Editing a nanobody against a bacterial dehydratase

The target is 3-hydroxyacyl-[acyl-carrier-protein] dehydratase from Anaerospora hongkongensis, possibly a single domain of it: MRSREMELLLPQRDPFLFVDELISADSREITGVMTYDTAFPFYQEYVPGKKTVPPTLLIEALVQCGGAGVNKLGITGRELWGLAALEKVRFFAAVSPGSSIKMVVQNHKLSSRLIKQSGESFCNGRRILRATWFCLKLNAALR

The starting binder is a nanobody of 113 residues: DVQLVESGGGLVQPGGSLRLSCAASESIATIPYFAWYRQGPGEQRELVAVIDDEGNTIYADSVKGRFTISRDNAKNMVYLLMSNLRPEDTAVYYCNRFLATPWGQGTQVTVSS

In silico complex, binder last:
């Protein structure tokens, strides 16, 4: 069930909003959740009959969680942040319909135009993925 | 378009230092982001460091604490000071504006014993 707060924190909208709720956010750590159900429109099916969330969308969810948390911390409105780079990406498990995912994001650098974060996603305590990423403010980059 | 020319690469022993330079053909004062990238043999190009127009910086974990990106808007220069170099830092290094193409020729850094 999606929190109405998410539309205040992120510019993305359905079907491209992949965080249901922020649980907590502070200068060091941001936590959010997402449940993937039958309404999710982007499942892939490498094995017939076995739907999974595309790994690239799991990364996008984690990055959205990080961005929503940064906006909640003291940047009002929905800043347009662009993903500049990914590093140290590792997947540990697939995500299927019915899964509820906890996202935990660490803040390594927060500034007016550049952020560096890392994060992990979990299902029932099992790690799904981890990544490190850089974002920058897109309106400045397009100048 | 701003043209960017990398220089300052070379052969260096492990533990050594180099400063890479990126000379711009025009004023860089209003350009909000510059970055250094590198591409090792058989590897994908990776981001090494970013600097914005306020002096904020971000580094890849593999180089944090060893490399320093800087910019000098008066001289239209961007720099990468590399210290405590390791064989894993061997690559062609590229300077670019973020979201910009094309890439320059790059400058080769080779770290060997």
């Amino acid at each position: 069930m999606r929190s109405r707060e998410m539309e205040l924190l992120l510019p993305q909208r359905d079907p491209f909003l992949f965080v249901d709720e922020l649980i907590s956010a502070d200068s060091r750590e941001i936590t959010g959740v997402m449940t993937y159900d039958t309404a999710f429109p982007f499942y892939q099916e490498y094995v017939p009959g076995k739907k999974t969330v595309p790994p690239t969308l799991l990364i996008e969810a984690l990055v959205q969680c990080g961005g929503a948390g940064v906006n909640k911390l003291g940047i009002t409105g929905r800043e347009l942040w662009g993903l500049a780079a990914l590093e140290k990406v590792r997947f540990f498990a697939a995500v299927s319909p019915g899964s509820s995912i906890k996202m935990v994001v660490q803040n390594h650098k927060l500034s007016s135009r550049l952020i560096k974060q890392s994060g992990e996603s979990f299902c029932n305590g099992r790690r799904i993925l981890r990544a490190t990423w850089f974002c920058l403010k897109l309106n400045a980059a397009l100048r | 378009d701003v043209q960017l020319v990398e220089s300052g690469g070379g052969l260096v022993q492990p533990g050594g230092s180099l400063r890479l330079s990126c000379a711009a053909s025009e004023s860089i004062a209003t350009i909000p982001y510059f970055a250094w990238y590198r591409q090792g043999p058989g590897e994908q190009r990776e981001l090494v460091a970013v600097i914005d127009d306020e002096g904020n910086t971000i580094y890849a974990d593999s180089v944090k604490g060893r490399f320093t990106i800087s910019r000098d808007n008066a001289k239209n220069m961007v720099y990468l000071l590399m210290s405590n170099l390791r064989p894993e830092d061997t690559a062609v290094y590229y300077c670019n504006r973020f979201l910009a193409t094309p890439w320059g020729q790059g400058t080769q850094v080779t770290v060997s014993s």

The site lies on target strands spanning G82 to E87 and K109 to K137, with nearby loops and the helical end of the chain. It offers both charged and greasy side chains. All structures and binding effects here are predicted by computation, and none is an experimental finding.

Numbering runs sequentially along each chain, without an antibody scheme. Every edit is to the binder, and each mutant is compared with the parent sequence, the best design up to that point.

1. Q: What happens when Y33T replaces an aromatic ring in CDR1 with a small polar side chain? A: Predicted affinity decreases. Neither the starting binder nor this mutant can be placed reliably on the target, so contacts cannot explain the loss. The starting binder remains the parent sequence.

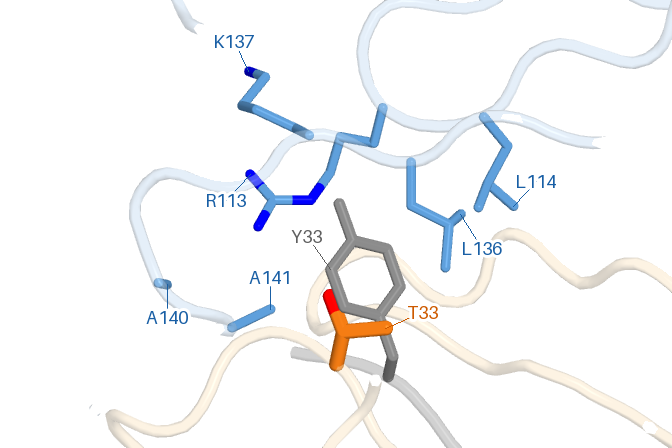
Y33T near target R113, L114, L136 and K137, with the old side chain gray, the new one orange and target residues blue. In every panel, a dashed line is a polar contact in that particular model; a bond that most other predictions lack is treated as absent in the text.

2. Q: How does CDR2 respond to two aromatic rings, E54Y+N56W? A: Computed binding goes down. The pair removes a negative charge and adds bulk, but the binding position is uncertain both before and after, and neither edit can be singled out. Both are dropped.

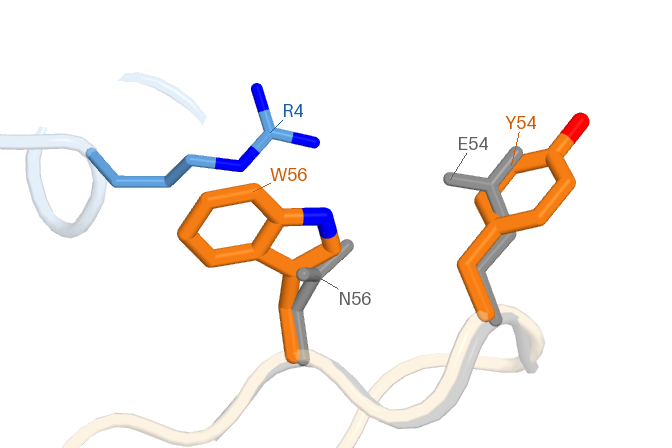
E54Y+N56W with target R4, the old binder laid onto the new pose.

3. Q: What does N56D do, exchanging an amide in CDR2 for an acid of similar size? A: Predicted affinity increases. The binder now settles into a defined position, where D56 forms a salt bridge with target K109. Since the shape hardly changes, the new charge is the likely cause. This mutant becomes the parent sequence.

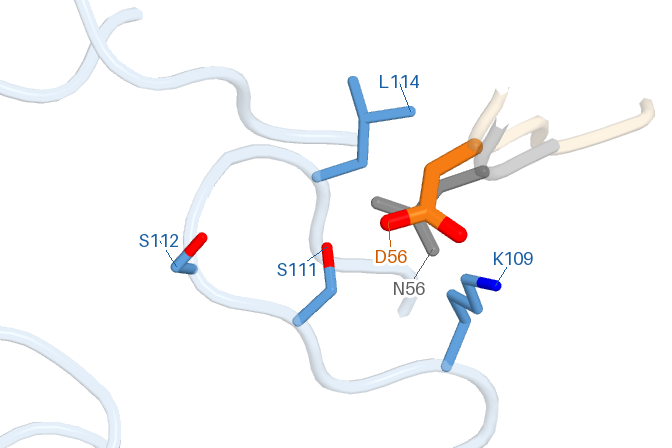
N56D beside target K109, S111, S112 and L114.

4. Q: What follows from D56W+F98H, one edit in CDR2 and one in CDR3? A: Computed binding goes down sharply, and the binder's placement becomes uncertain again. In the parent sequence, D56 pairs with target K109 and F98 rests against target A84 and L136. Tryptophan cannot form a salt bridge, and histidine is more polar than phenylalanine, so either edit could contribute. Neither is kept.

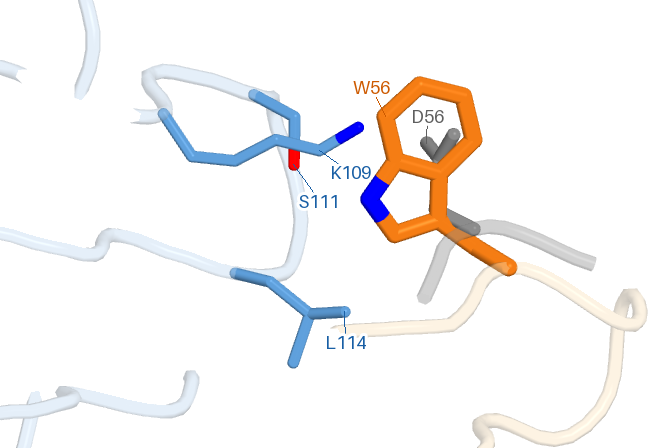
D56W with target K109, S111 and L114.

5. Q: Does V50I, an extra methylene group in CDR2, make a difference? A: Predicted affinity is essentially unchanged. V50 only grazes target L114, whereas I50 fits against it. The closer hydrophobic contact brings no clear gain, and the parent sequence keeps valine.

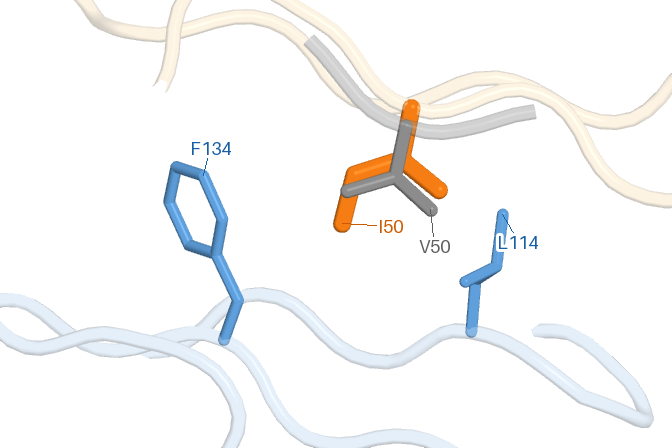
V50I next to target L114 and F134.

6. Q: What if CDR1 receives P32Y+Y33L, shifting its tyrosine by one position? A: There is a large decrease in predicted affinity, and no dependable binding position remains. P32 has only a faint contact with target R113 to lose. Y33, however, hydrogen bonds to the backbone of target R113 and K137 and lies against L114, L136 and K137. Leucine's side chain cannot make such bonds, a plausible cause, though P32Y may also matter. The pair is discarded.

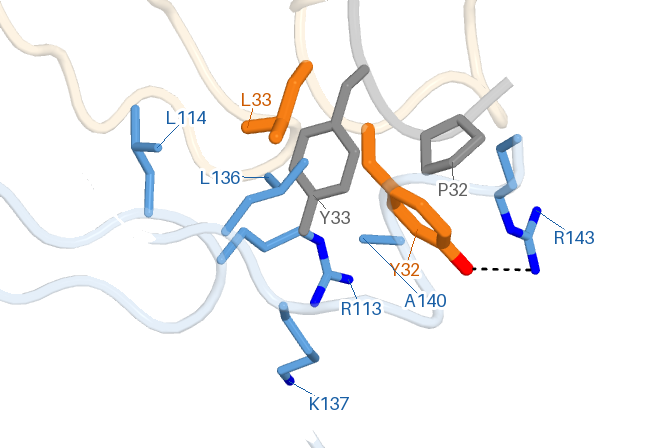
P32Y+Y33L among target R113, L114, L136, K137 and A140.

7. Q: How does D56E+F98V fare, with a longer acid in CDR2 and a smaller hydrophobe in CDR3? A: Computed binding holds about level. E56 preserves the salt bridge with target K109, while V98 keeps the contact with target L136 and gives up A84. Unless the two effects cancel, position 56 accepts either acid and position 98 needs no ring. The parent sequence stays as it is.

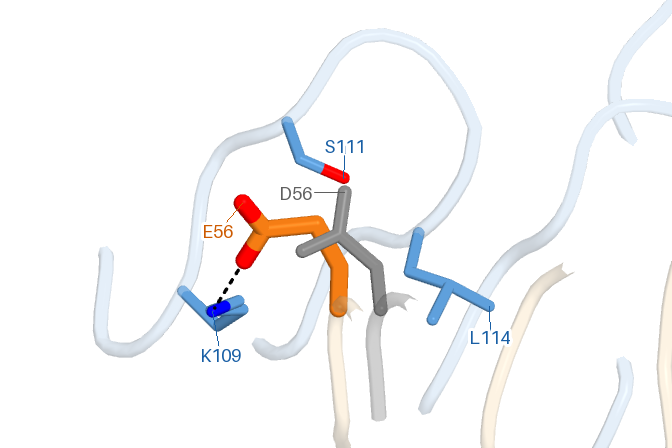
D56E facing target K109, S111 and L114.

8. Q: What comes of P32I+L99F, which puts larger hydrophobic groups in CDR1 and CDR3? A: Computed binding goes up. Where P32 just brushes target R113, I32 nestles against R113 and A140. L99 lightly touches target L138, and F99 has no consistent partner here. The contacts point toward I32, but the edits are not tested apart. Both enter the parent sequence.

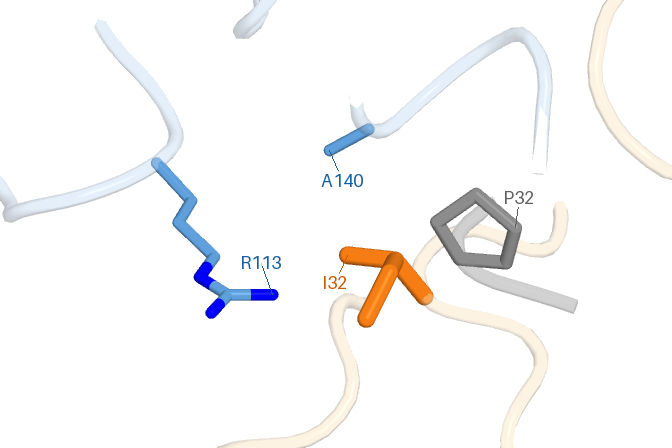
P32I alongside target R113 and A140.

9. Q: With I32 and F99 in place, what does V50I do in CDR2? A: Predicted affinity stays about the same. Valine and isoleucine both sit against target L114 in this background. Elsewhere, binder E54 loses a hydrogen bond to target S112, and binder D56 fits less closely against target K109. The edit is not carried forward.

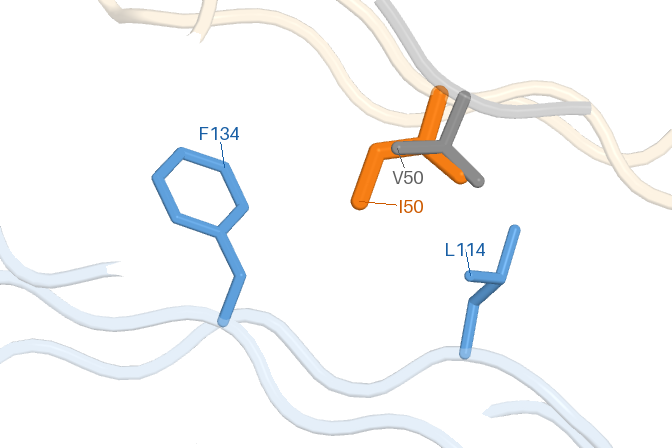
V50I with target L114 and F134.

10. Q: What is the effect of T30N, one small polar residue for another in CDR1? A: Computed binding shows no real change. Neither side chain keeps a lasting contact with the target, which probably explains the indifference. T30 stays.

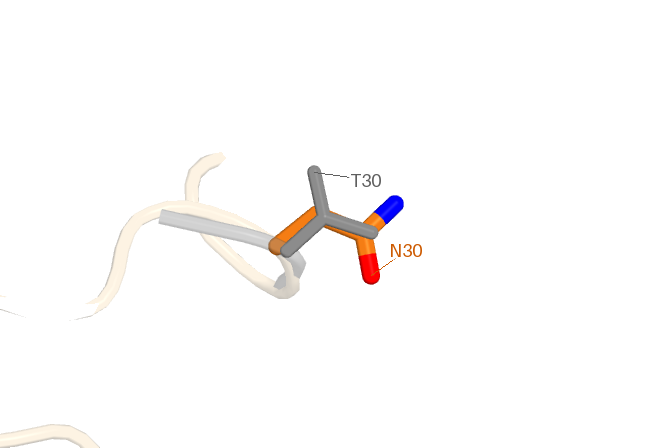
T30N, with no target residue close enough to be drawn.

11. Q: How about I32R+Y33W, a positive charge and a larger ring in CDR1? A: Predicted affinity decreases greatly, and the binder can no longer be placed with confidence. Arginine replaces an isoleucine that lies against target R113 and A140, so it may meet a like charge. Tryptophan lacks tyrosine's hydroxyl and may fit poorly where Y33 sits, among target R113, L114, L136, A140 and A141. The two effects cannot be separated, and both edits are dropped.

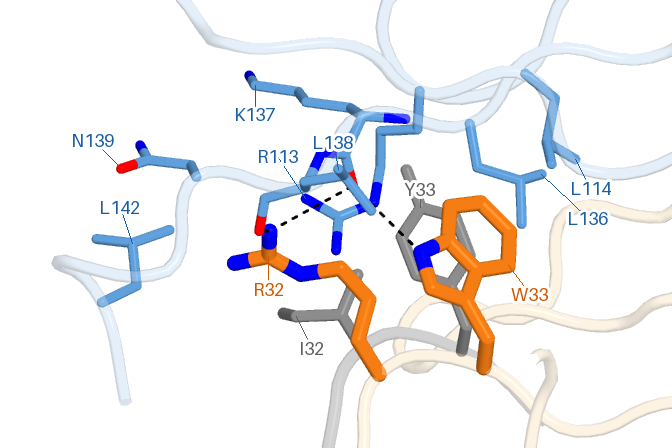
I32R+Y33W near target R113, L114, L136 and K137.

12. Q: What happens when I32D+D56N adds an acid to CDR1 and takes one from CDR2? A: Computed binding goes down by a wide margin. D32 trades the packing against target R113 and A140 for a salt bridge with R113 and a hydrogen bond to target N139. N56 loses the salt bridge to target K109 and merely skims S111 and L114. Binder E54 also shifts from target S112 to R113. The new charge pair apparently cannot make up for what is lost, and the parent sequence is retained.

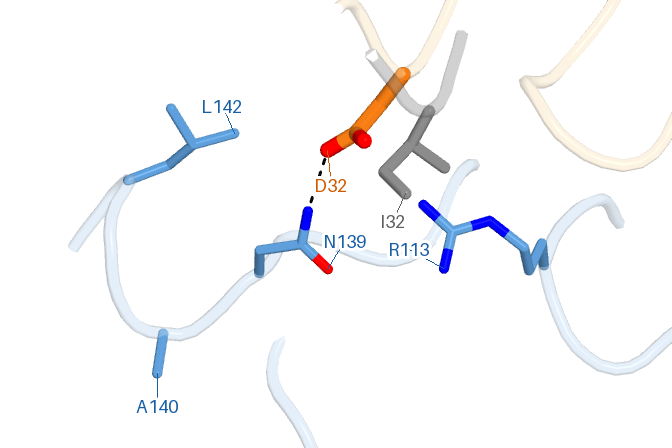
I32D with target R113, N139, A140 and L142.

13. Q: What does D56N+Y59F do, removing a charge and a hydroxyl from CDR2? A: Predicted affinity decreases steeply. F59 keeps the hydrogen bond that Y59 makes to target K116, since it comes from the binder's backbone. N56 gives up the salt bridge with target K109 and has only glancing contact with K109, S111 and L114. Together with mutant 3, this suggests the missing charge is the main cost, although Y59F is never tested alone. Neither edit is kept.

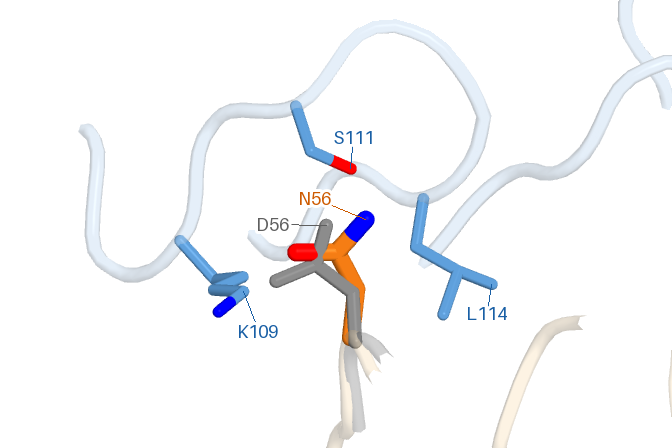
D56N beside target K109, S111 and L114.

14. Q: Does it matter when T57S trims a methyl group from CDR2? A: Computed binding is practically unchanged. Both residues make only slight contact with target K109 and L114, so the methyl seems to contribute little. The parent sequence keeps T57.

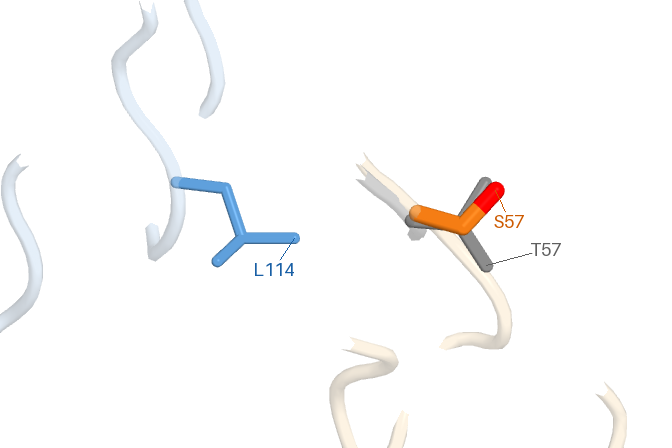
T57S near target L114.

15. Q: What results from I58M, a flexible hydrophobe in place of a branched one in CDR2? A: Predicted affinity increases. I58 lies against target K109, L114, I115, K116 and F134, while M58 retains just L114 and F134. Nearby, binder T57 gains a backbone hydrogen bond to target K109, and binder D56 shifts its packing from K109 to L114. Binder D52 loses its packing against target L114, and binder E54 its bond to target S112. Methionine may let the loop seat better, but these mixed changes do not clearly explain the gain. M58 joins the parent sequence.

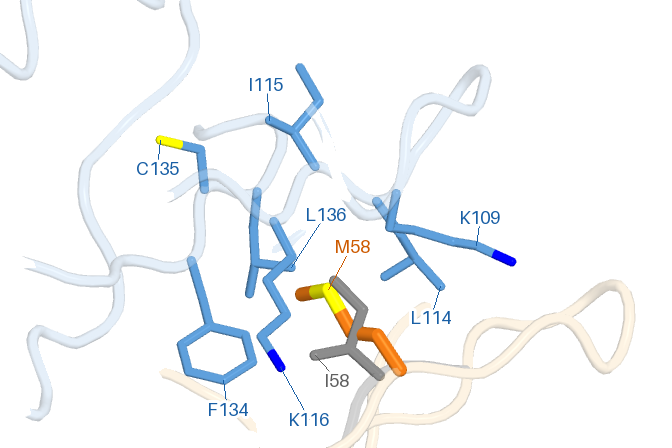
I58M among target K109, L114, I115, K116 and F134.

16. Q: What do V50I+F98V achieve together, enlarging a CDR2 hydrophobe and shrinking one in CDR3? A: Computed binding goes up. V50 only brushes target L114 and L136, whereas I50 sits firmly on L136. V98 holds L136 and leaves target A84. Binder F99 now reaches target L83 and A84, and binder M58 reaches target I115. The smaller residue at 98 may make room for this repacking. Both edits have appeared in earlier mutants without a gain, so the benefit may depend on their pairing or on the present background. Both are carried forward.

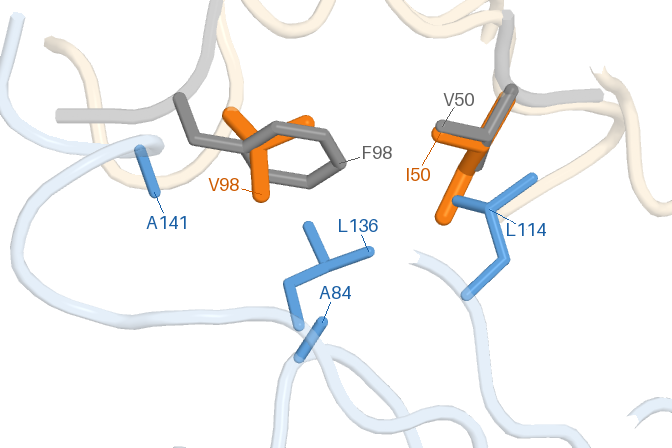
V50I+F98V with target A84, L114, L136 and A141.

17. Q: How does E54D+D56S perform, shortening one CDR2 acid and replacing another with serine? A: Predicted affinity decreases. E54 is barely within reach of target R113, and D54 forms a salt bridge with it. S56, however, loses the salt bridge to target K109 and the close fit against L114. As in mutant 12, a new bridge to R113 does not appear to replace the one to K109. The pair is dropped.

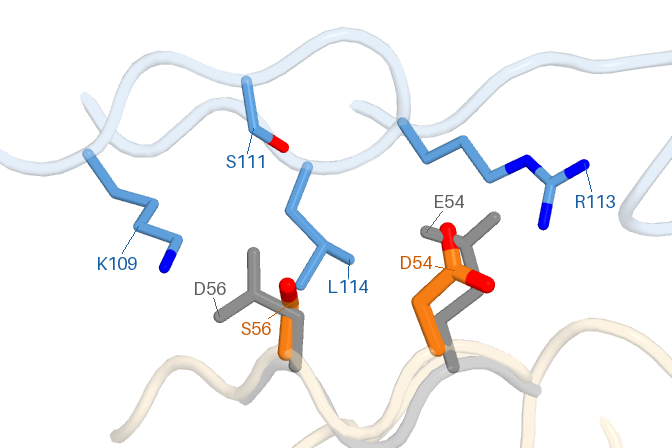
E54D+D56S near target K109, S111, R113 and L114.

18. Q: What about T30N+T101D, polar edits in CDR1 and CDR3? A: Computed binding remains about where it is. Neither position engages the target consistently, before or after, so even the added charge finds no partner. The parent sequence is unchanged.

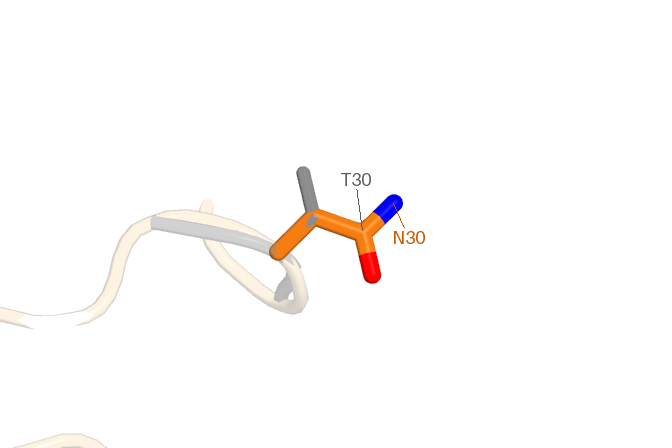
T30N, with no target residue near enough to appear.

The best design overall is mutant 16, which carries P32I+V50I+N56D+I58M+F98V+L99F. Its predicted affinity is far higher than that of the starting binder, and its interface is modelled with confidence. Its sequence is: DVQLVESGGGLVQPGGSLRLSCAASESIATIIYFAWYRQGPGEQRELVAIIDDEGDTMYADSVKGRFTISRDNAKNMVYLLMSNLRPEDTAVYYCNRVFATPWGQGTQVTVSS

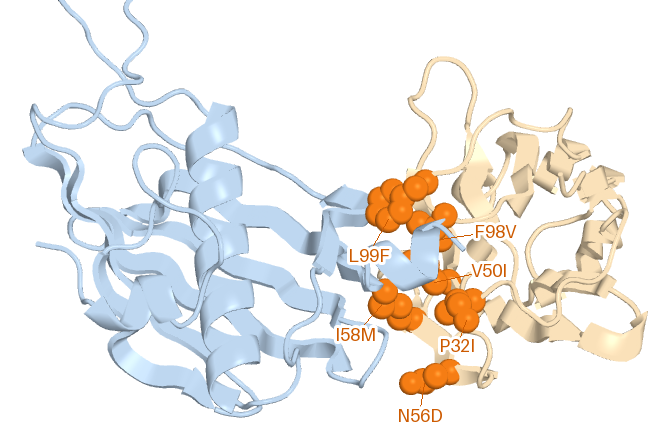
The whole final complex, with the target pale blue, the binder pale orange and the side chains that differ from the start as orange spheres.

What, then, does this target want from a binder? The predictions most clearly favor an acid at binder position 56, facing target K109. Aspartate serves, and glutamate appears tolerated. In CDR1 they favor Y33, which bonds to the backbone of target R113 and K137, beside a hydrophobic I32 against target R113 and A140.

They also favor a well-fitted hydrophobic core: binder M58 across target L114, I115 and F134, binder I50 and V98 on target L136, and binder F99 against target L83, A84, L138 and A141. Other contacts in the final model are untested by edits. Binder L47 rests on target A85 and F134, D53 pairs with target R113, and R97 bonds to the backbone of target R143. Binder D61 pairs with target K88 and K116, despite lying near the like charge of E87. Positions 57 and 59 make their hydrogen bonds through the backbone, and positions 30 and 101 seem to matter little.

The predictions argue against a neutral residue at 56 and against replacing Y33. Charged or aromatic residues at 32 also fare poorly, though each is tried only alongside another suspect edit. Finally, they do not favor giving up the salt bridge to target K109 in exchange for a new one to R113.